Varying an antibody Fv against an SCP2 domain-containing protein

The target, an SCP2 domain-containing protein: MRFGSNEYLQKVKEITNSDEKYEQMVKNEDATYTFIIEPEPEKGVKEGIVLGYSMKNGKMVDIWPGERETDFVISGSYGVWVDLVTGRMGVTSAFLQRKLRIRGEFSRILKLSKPTEYWIQLLRKIPTEFDGVYSKFNIGGES

The starting antibody Fv: VH: QVQLVQSGAEVKKPGASVKVSCKASGYTFTHSAIHWVRQAPGQGLEWMGYIRTEYDTTKYNEKFRGKATMTSDTSASTAYMELSSLRSDDTAVYYCARQNYREDTFAYWGQGTTVTVSS VL: DIVMTQSPSTLSASVGDRVTITCKASQDVIDQLAWYQQKPGKAPKLLISDADTLQSGVPSRFSGSGSGTEFTLTISSLQPDDFATYFCQQSIGKTLTFGQGTKLEIK

This is the structural model for those sequences.
Amino acid sequence: MRFGSNEYLQKVKEITNSDEKYEQMVKNEDATYTFIIEPEPEKGVKEGIVLGYSMKNGKMVDIWPGERETDFVISGSYGVWVDLVTGRMGVTSAFLQRKLRIRGEFSRILKLSKPTEYWIQLLRKIPTEFDGVYSKFNIGGES
Amino acid sequence: QVQLVQSGAEVKKPGASVKVSCKASGYTFTHSAIHWVRQAPGQGLEWMGYIRTEYDTTKYNEKFRGKATMTSDTSASTAYMELSSLRSDDTAVYYCARQNYREDTFAYWGQGTTVTVSS
Amino acid sequence: DIVMTQSPSTLSASVGDRVTITCKASQDVIDQLAWYQQKPGKAPKLLISDADTLQSGVPSRFSGSGSGTEFTLTISSLQPDDFATYFCQQSIGKTLTFGQGTKLEIK
Repeated sequence: MRFGSNEYLQKVKEITNSDEKYEQMVKNEDATYTFIIEPEPEKGVKEGIVLGYSMKNGKMVDIWPGERETDFVISGSYGVWVDLVTGRMGVTSAFLQRKLRIRGEFSRILKLSKPTEYWIQLLRKIPTEFDGVYSKFNIGGES
Repeated sequence: QVQLVQSGAEVKKPGASVKVSCKASGYTFTHSAIHWVRQAPGQGLEWMGYIRTEYDTTKYNEKFRGKATMTSDTSASTAYMELSSLRSDDTAVYYCARQNYREDTFAYWGQGTTVTVSS
Repeated sequence: DIVMTQSPSTLSASVGDRVTITCKASQDVIDQLAWYQQKPGKAPKLLISDADTLQSGVPSRFSGSGSGTEFTLTISSLQPDDFATYFCQQSIGKTLTFGQGTKLEIK
């Protein structure tokens, strides 16, 4: 399924809510998030992706395309997000190298770093098709 | 075309209450928090808190906890702030502002409501 | 709370001057720093977000710089419309806080 599509967002919600370890990691950190995935037209990614989701009591209660006001806003280029989801880069490394920009209350960002690394590993279970030059990094499904 | 329109100026005696309204238009009201900021005469800006209008969840600057109560009416696309037990040092201009989607900043402000507390 | 301290509190300048306003944070705010302009009787106007990102419709003579605890707003060639009070704001803490303001006056 295409990265950032409505089908992909629904699968993200399903995988997130079926994982008990992640639920326990974040059950006390209710928060809302916006992810901004910036286009790279020169690399065949003509459109960016904006999505958001809400976590409450360890469950993803809503996921949506587009913008709403949220606790945290995380932005980076499409290629950076491909690297994160495919395991080619870690979240902490991307933040320290300024490849991710994070907006929100800093003390909470620090608490969420390990849960976020684990959560991105869950997303690798989703068969994922990337755009442009990044299609060489497509994630095959678990058979 | 985002617009925030506040209720008019108020003159109150010490001990009274006042309720300021902020009517929003030009966006989906439940998609952004409404913040309240005060400015006493000749002074700077002071953040009071916000209401997230989707579920009426609030966050207060602790200085104003118990002084200010923030509510909303989604059907009217209107946020409210009530100030209780007014004192003369509550005299200020009170602004509402909409939080930007991508940044913790305010591009959209109401015109301000002057509240004067005098005996 | 993160205390935001602006300097100077008042600045007198002439049209055409280059002016610099400084904002110092009591804690590291990374780049979560905004600048606002306010004229008497008006709501604040957002000029710069993220320390250095100019807002749409704001003249290019305005610029921001800095990171961590020390930030500057610069007006490269002062115009008559620029006489106002300027505020910085941080958004990294639990409480949003503004600087005390810098009043830019005609000399």

The site had two main parts. The heavy chain faced a largely acidic target loop running from Glu67 to Asp71, while the light chain met a stretch from the basic strand residues Arg101 and Arg103 to Phe106 in a helix. Antibody residues are labelled heavy or light here, and numbering is sequential along each chain. All structures and binding effects were computed rather than measured, so they may be mistaken.

1. Heavy Tyr101Arg replaced a CDR-H3 ring that lay against target Glu67, Arg68 and Glu69. Predicted binding was weaker, and the starting design remained the current lead. The arginine could not be placed with confidence. A positive charge might seem suited to two glutamates, but the broad ring probably fitted this loop better than a flexible chain did.

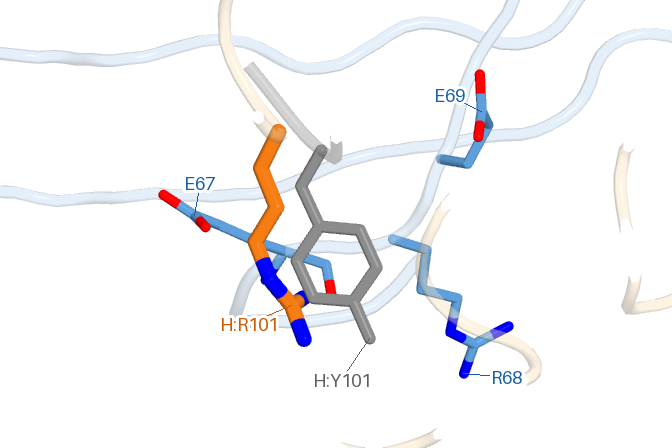
Heavy Tyr101Arg beside target Glu67, Arg68 and Glu69, with the old side chain gray, the new one orange and target residues blue. These views use one predicted model apiece and draw its polar contacts as dashes; only those that persist from model to model count as bonds in the text.

2. Heavy Gln99Lys changed a CDR-H3 residue that rested against target Glu69. Predicted affinity was far higher, and this variant became the current lead. The lysine still touched Glu69, which gained hydrogen bonds from heavy Ser32 and His35. Heavy Arg52 traded its salt bridge with that glutamate for a hydrogen bond to its backbone. The added positive charge may have helped settle Glu69 into this network, although the lysine formed no salt bridge itself.

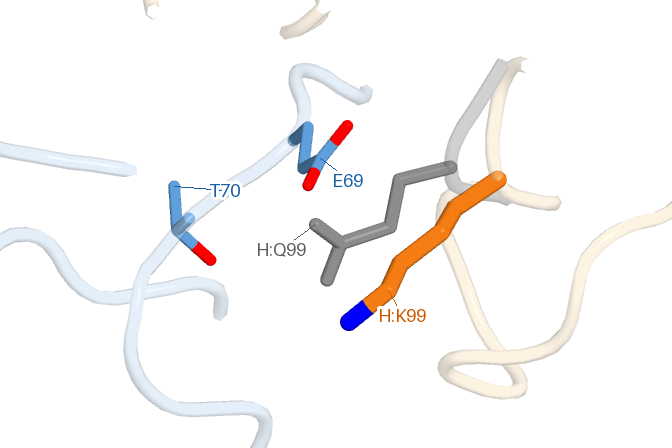
Heavy Gln99Lys with target Glu69 and Thr70.

3. Light Ile92Ala trimmed a CDR-L3 residue that pressed against target Phe106 and shared a backbone hydrogen bond with it. The variant outperformed the current lead in silico, and the change was carried forward. Alanine kept both interactions, so the contacts alone did not explain the gain. Perhaps the branched isoleucine had crowded the ring.

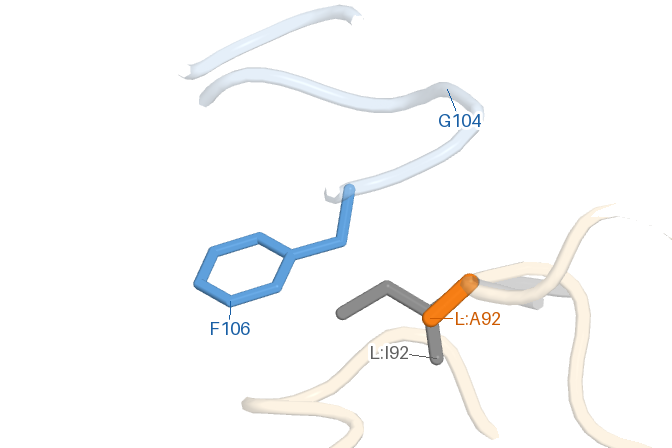
Light Ile92Ala with target Gly104 and Phe106.

4. Heavy Glu103Trp put a large aromatic group where a CDR-H3 glutamate had only grazed target Arg103. Predicted binding was essentially unchanged, and the current lead stood. Tryptophan made equally little contact, suggesting that this position lay at the margin of the interface. Elsewhere, light Asp50 gained packing against target Arg101, while heavy Arg102 lost its packing against target Glu67.

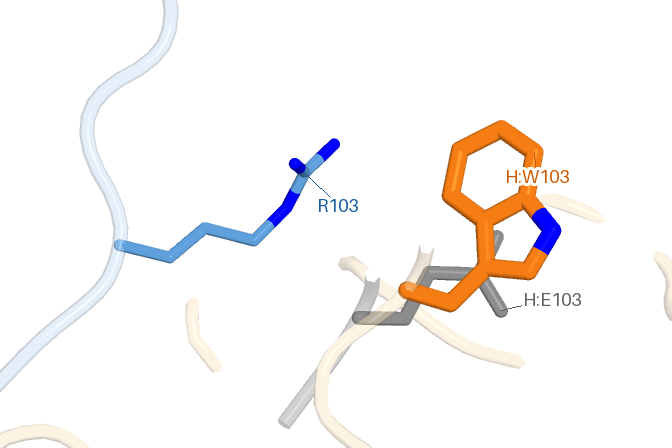
Heavy Glu103Trp near target Arg103.

5. Light Asp50Gln removed a CDR-L2 charge that formed salt bridges with target Arg101 and Arg103. The change was predicted to be tolerated but offered no advantage, so aspartate stayed. Glutamine hydrogen-bonded to both arginines and leaned on Arg103, which plausibly made up for the lost charge pairing.

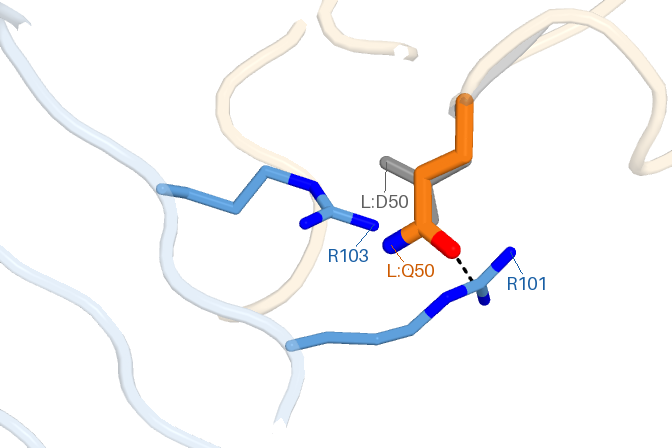
Light Asp50Gln with target Arg101 and Arg103.

6. Heavy Arg102Trp replaced a CDR-H3 arginine that touched target Ile36 and Glu67 and made a salt bridge with the latter. This variant underperformed in silico and was dropped. Tryptophan contacted both residues, reached target Val50 and hydrogen-bonded to Glu67, while its backbone bonded to target Arg103. The salt bridge was gone, however, and the wider contact apparently could not repay that loss.

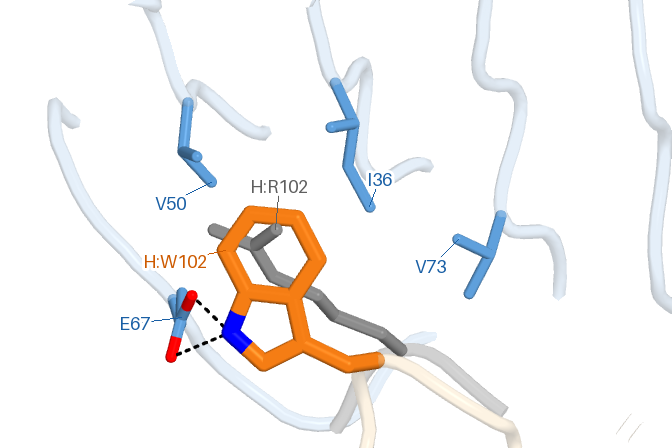
Heavy Arg102Trp among target Ile36, Val50, Glu67 and Val73.

7. Heavy Asp104Arg reversed the charge of a CDR-H3 residue that had no consistent contact with the target. Predicted binding was stronger, making this the current lead. The arginine hydrogen-bonded to the backbone of target Thr70 and Asp71 and lay against Val73. Light Gln32 and Asp50 also gained packing against target Gly104 and Arg101, respectively. The benefit could have come from these contacts, from removing a negative charge near the acidic loop, or from both.

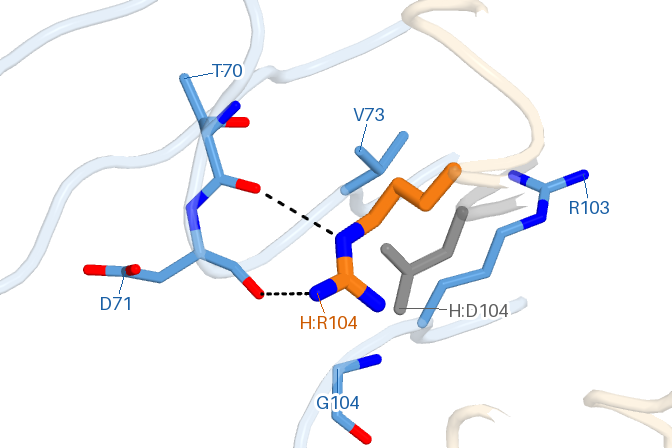
Heavy Asp104Arg with target Thr70, Asp71, Val73, Arg103 and Gly104.

8. Light Lys94His altered a CDR-L3 residue lying against target Glu105. Predicted affinity held level, and lysine was retained. Histidine preserved the contact and added a hydrogen bond to the glutamate, possibly offsetting the loss of lysine's full positive charge.

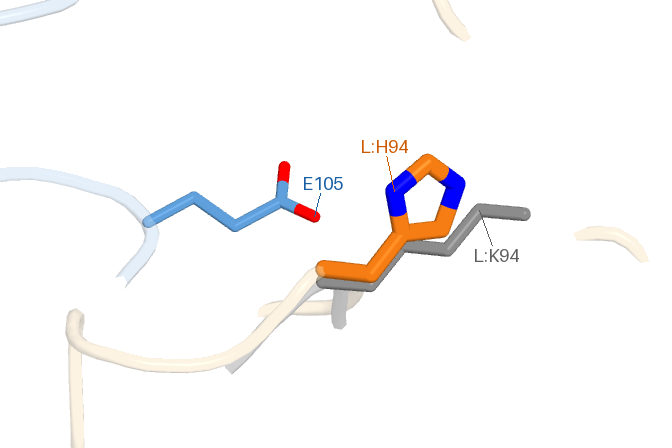
Light Lys94His beside target Glu105.

9. Light Ala92Gly removed the methyl group from a residue that both touched target Phe106 and bonded to its backbone. The variant performed about as well as the current lead in silico, so alanine stayed. Glycine kept the backbone hydrogen bond but lost the packing, while light Val29 came against Phe106. Taken with the isoleucine result, this suggested that the position needed little side-chain bulk.

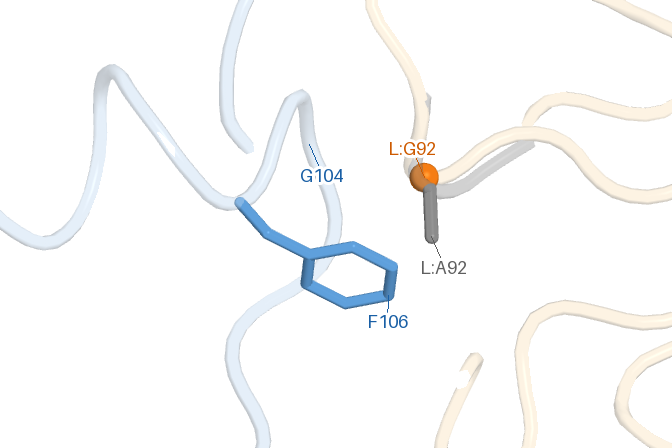
Light Ala92Gly with target Gly104 and Phe106.

10. Light Asp28Tyr changed a CDR-L1 residue that just brushed target Phe106. The predicted effect was neutral, and the change was not kept. Tyrosine found no lasting target contact, so the two aromatic rings did not pair. A salt bridge appeared elsewhere, between heavy Glu54 and target Arg68, without evident benefit.

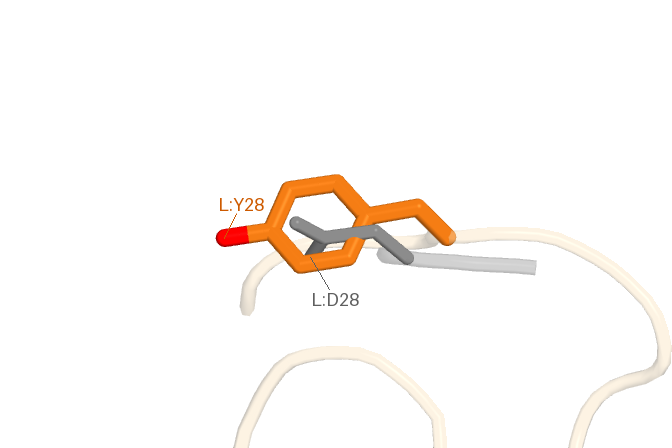
Light Asp28Tyr, with no target residue near enough to be drawn.

11. Light Ser91Asp introduced a charge at a CDR-L3 position in faint contact with target Gly104 and Glu105. Predicted binding hardly moved, and serine remained. Aspartate was just as peripheral. Heavy Arg104 lost its hydrogen bond to the backbone of target Thr70, and light Gln32 its packing against target Gly104, suggesting that neither contact was essential.

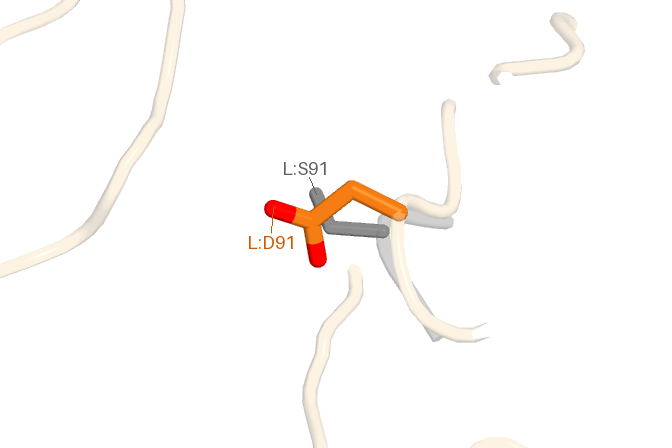
Light Ser91Asp, with no target residue within drawing range.

12. Heavy Arg104Ser shortened the side chain that reached target Val73 and the backbone of Thr70 and Asp71. The change was predicted to be tolerated, without a gain, and the current lead kept arginine. Serine gave up those contacts and only skimmed target Arg103. Because it did about as well anyway, the earlier improvement probably owed more to removing aspartate than to the bonds arginine made.

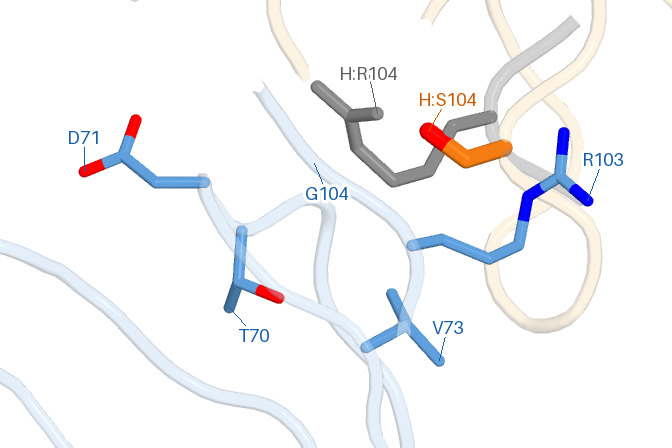
Heavy Arg104Ser with target Thr70, Asp71, Val73, Arg103 and Gly104.

13. Heavy Ser32Asn enlarged a CDR-H1 residue that hydrogen-bonded to target Glu69. Computed binding was similar, leaving the current lead in place. Asparagine touched Glu69 without that bond. Packing was also lost between heavy Tyr101 and target Glu69, heavy Arg102 and target Glu67, and light Gln32 and target Gly104. The contacts did not explain why these losses cost so little.

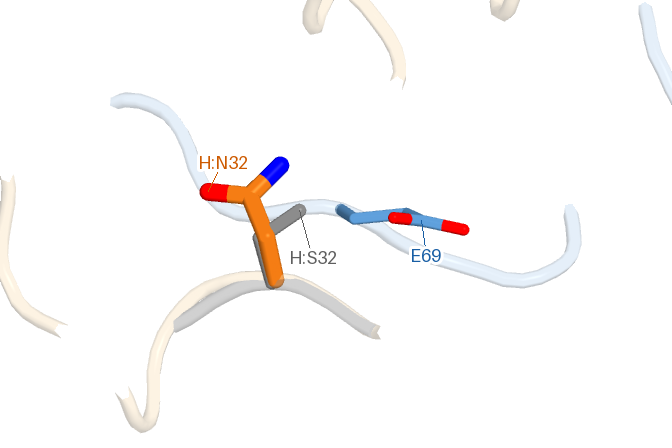
Heavy Ser32Asn beside target Glu69.

14. Light Val29Ile added one carbon to a CDR-L1 residue at the fringe of target Phe106. Predicted affinity stayed about the same, and valine was kept. Isoleucine still scarcely reached the ring, so the extra bulk probably buried little new surface. Light Gln32 again lost its packing against target Gly104.

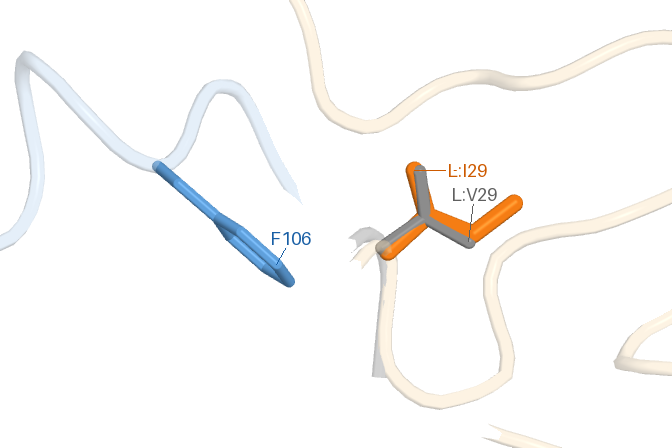
Light Val29Ile near target Phe106.

The best design overall was variant 7, carrying heavy Gln99Lys/Asp104Arg and light Ile92Ala. Its predicted binding was far stronger than that of the start, and its interface was modelled with confidence.

Its sequence: VH: QVQLVQSGAEVKKPGASVKVSCKASGYTFTHSAIHWVRQAPGQGLEWMGYIRTEYDTTKYNEKFRGKATMTSDTSASTAYMELSSLRSDDTAVYYCARKNYRERTFAYWGQGTTVTVSS VL: DIVMTQSPSTLSASVGDRVTITCKASQDVIDQLAWYQQKPGKAPKLLISDADTLQSGVPSRFSGSGSGTEFTLTISSLQPDDFATYFCQQSAGKTLTFGQGTKLEIK

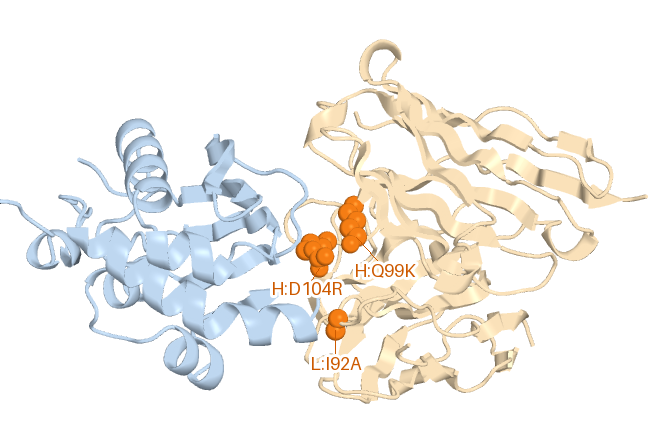
The whole final complex, with the target pale blue, the antibody pale orange and the side chains that differ from the start as orange spheres.

The predictions favored a heavy chain that surrounded the target's acidic loop with positive charges and hydrogen-bond donors. Target Glu69 was the focus, met by lysine at heavy 99, tyrosine at heavy 101 and hydrogen bonds from heavy residues 31 to 33 and His35. Heavy Arg102 and Arg52 paired with target Glu67 and Asp71, respectively. Heavy 104 accepted either arginine or serine.

On the light chain, the models favored a small residue at 92, whose backbone bonded to target Phe106 while light Ile30 and Gln32 lay against that same residue. Light Asp31 and Asp50 met the basic strand, though glutamine served about equally at 50. The choices to avoid, as predicted, were arginine at heavy 101, tryptophan at heavy 102, glutamine at heavy 99, aspartate at heavy 104 and isoleucine at light 92. Larger side chains at the margins, at heavy 103 or light 28 and 29, brought no predicted benefit.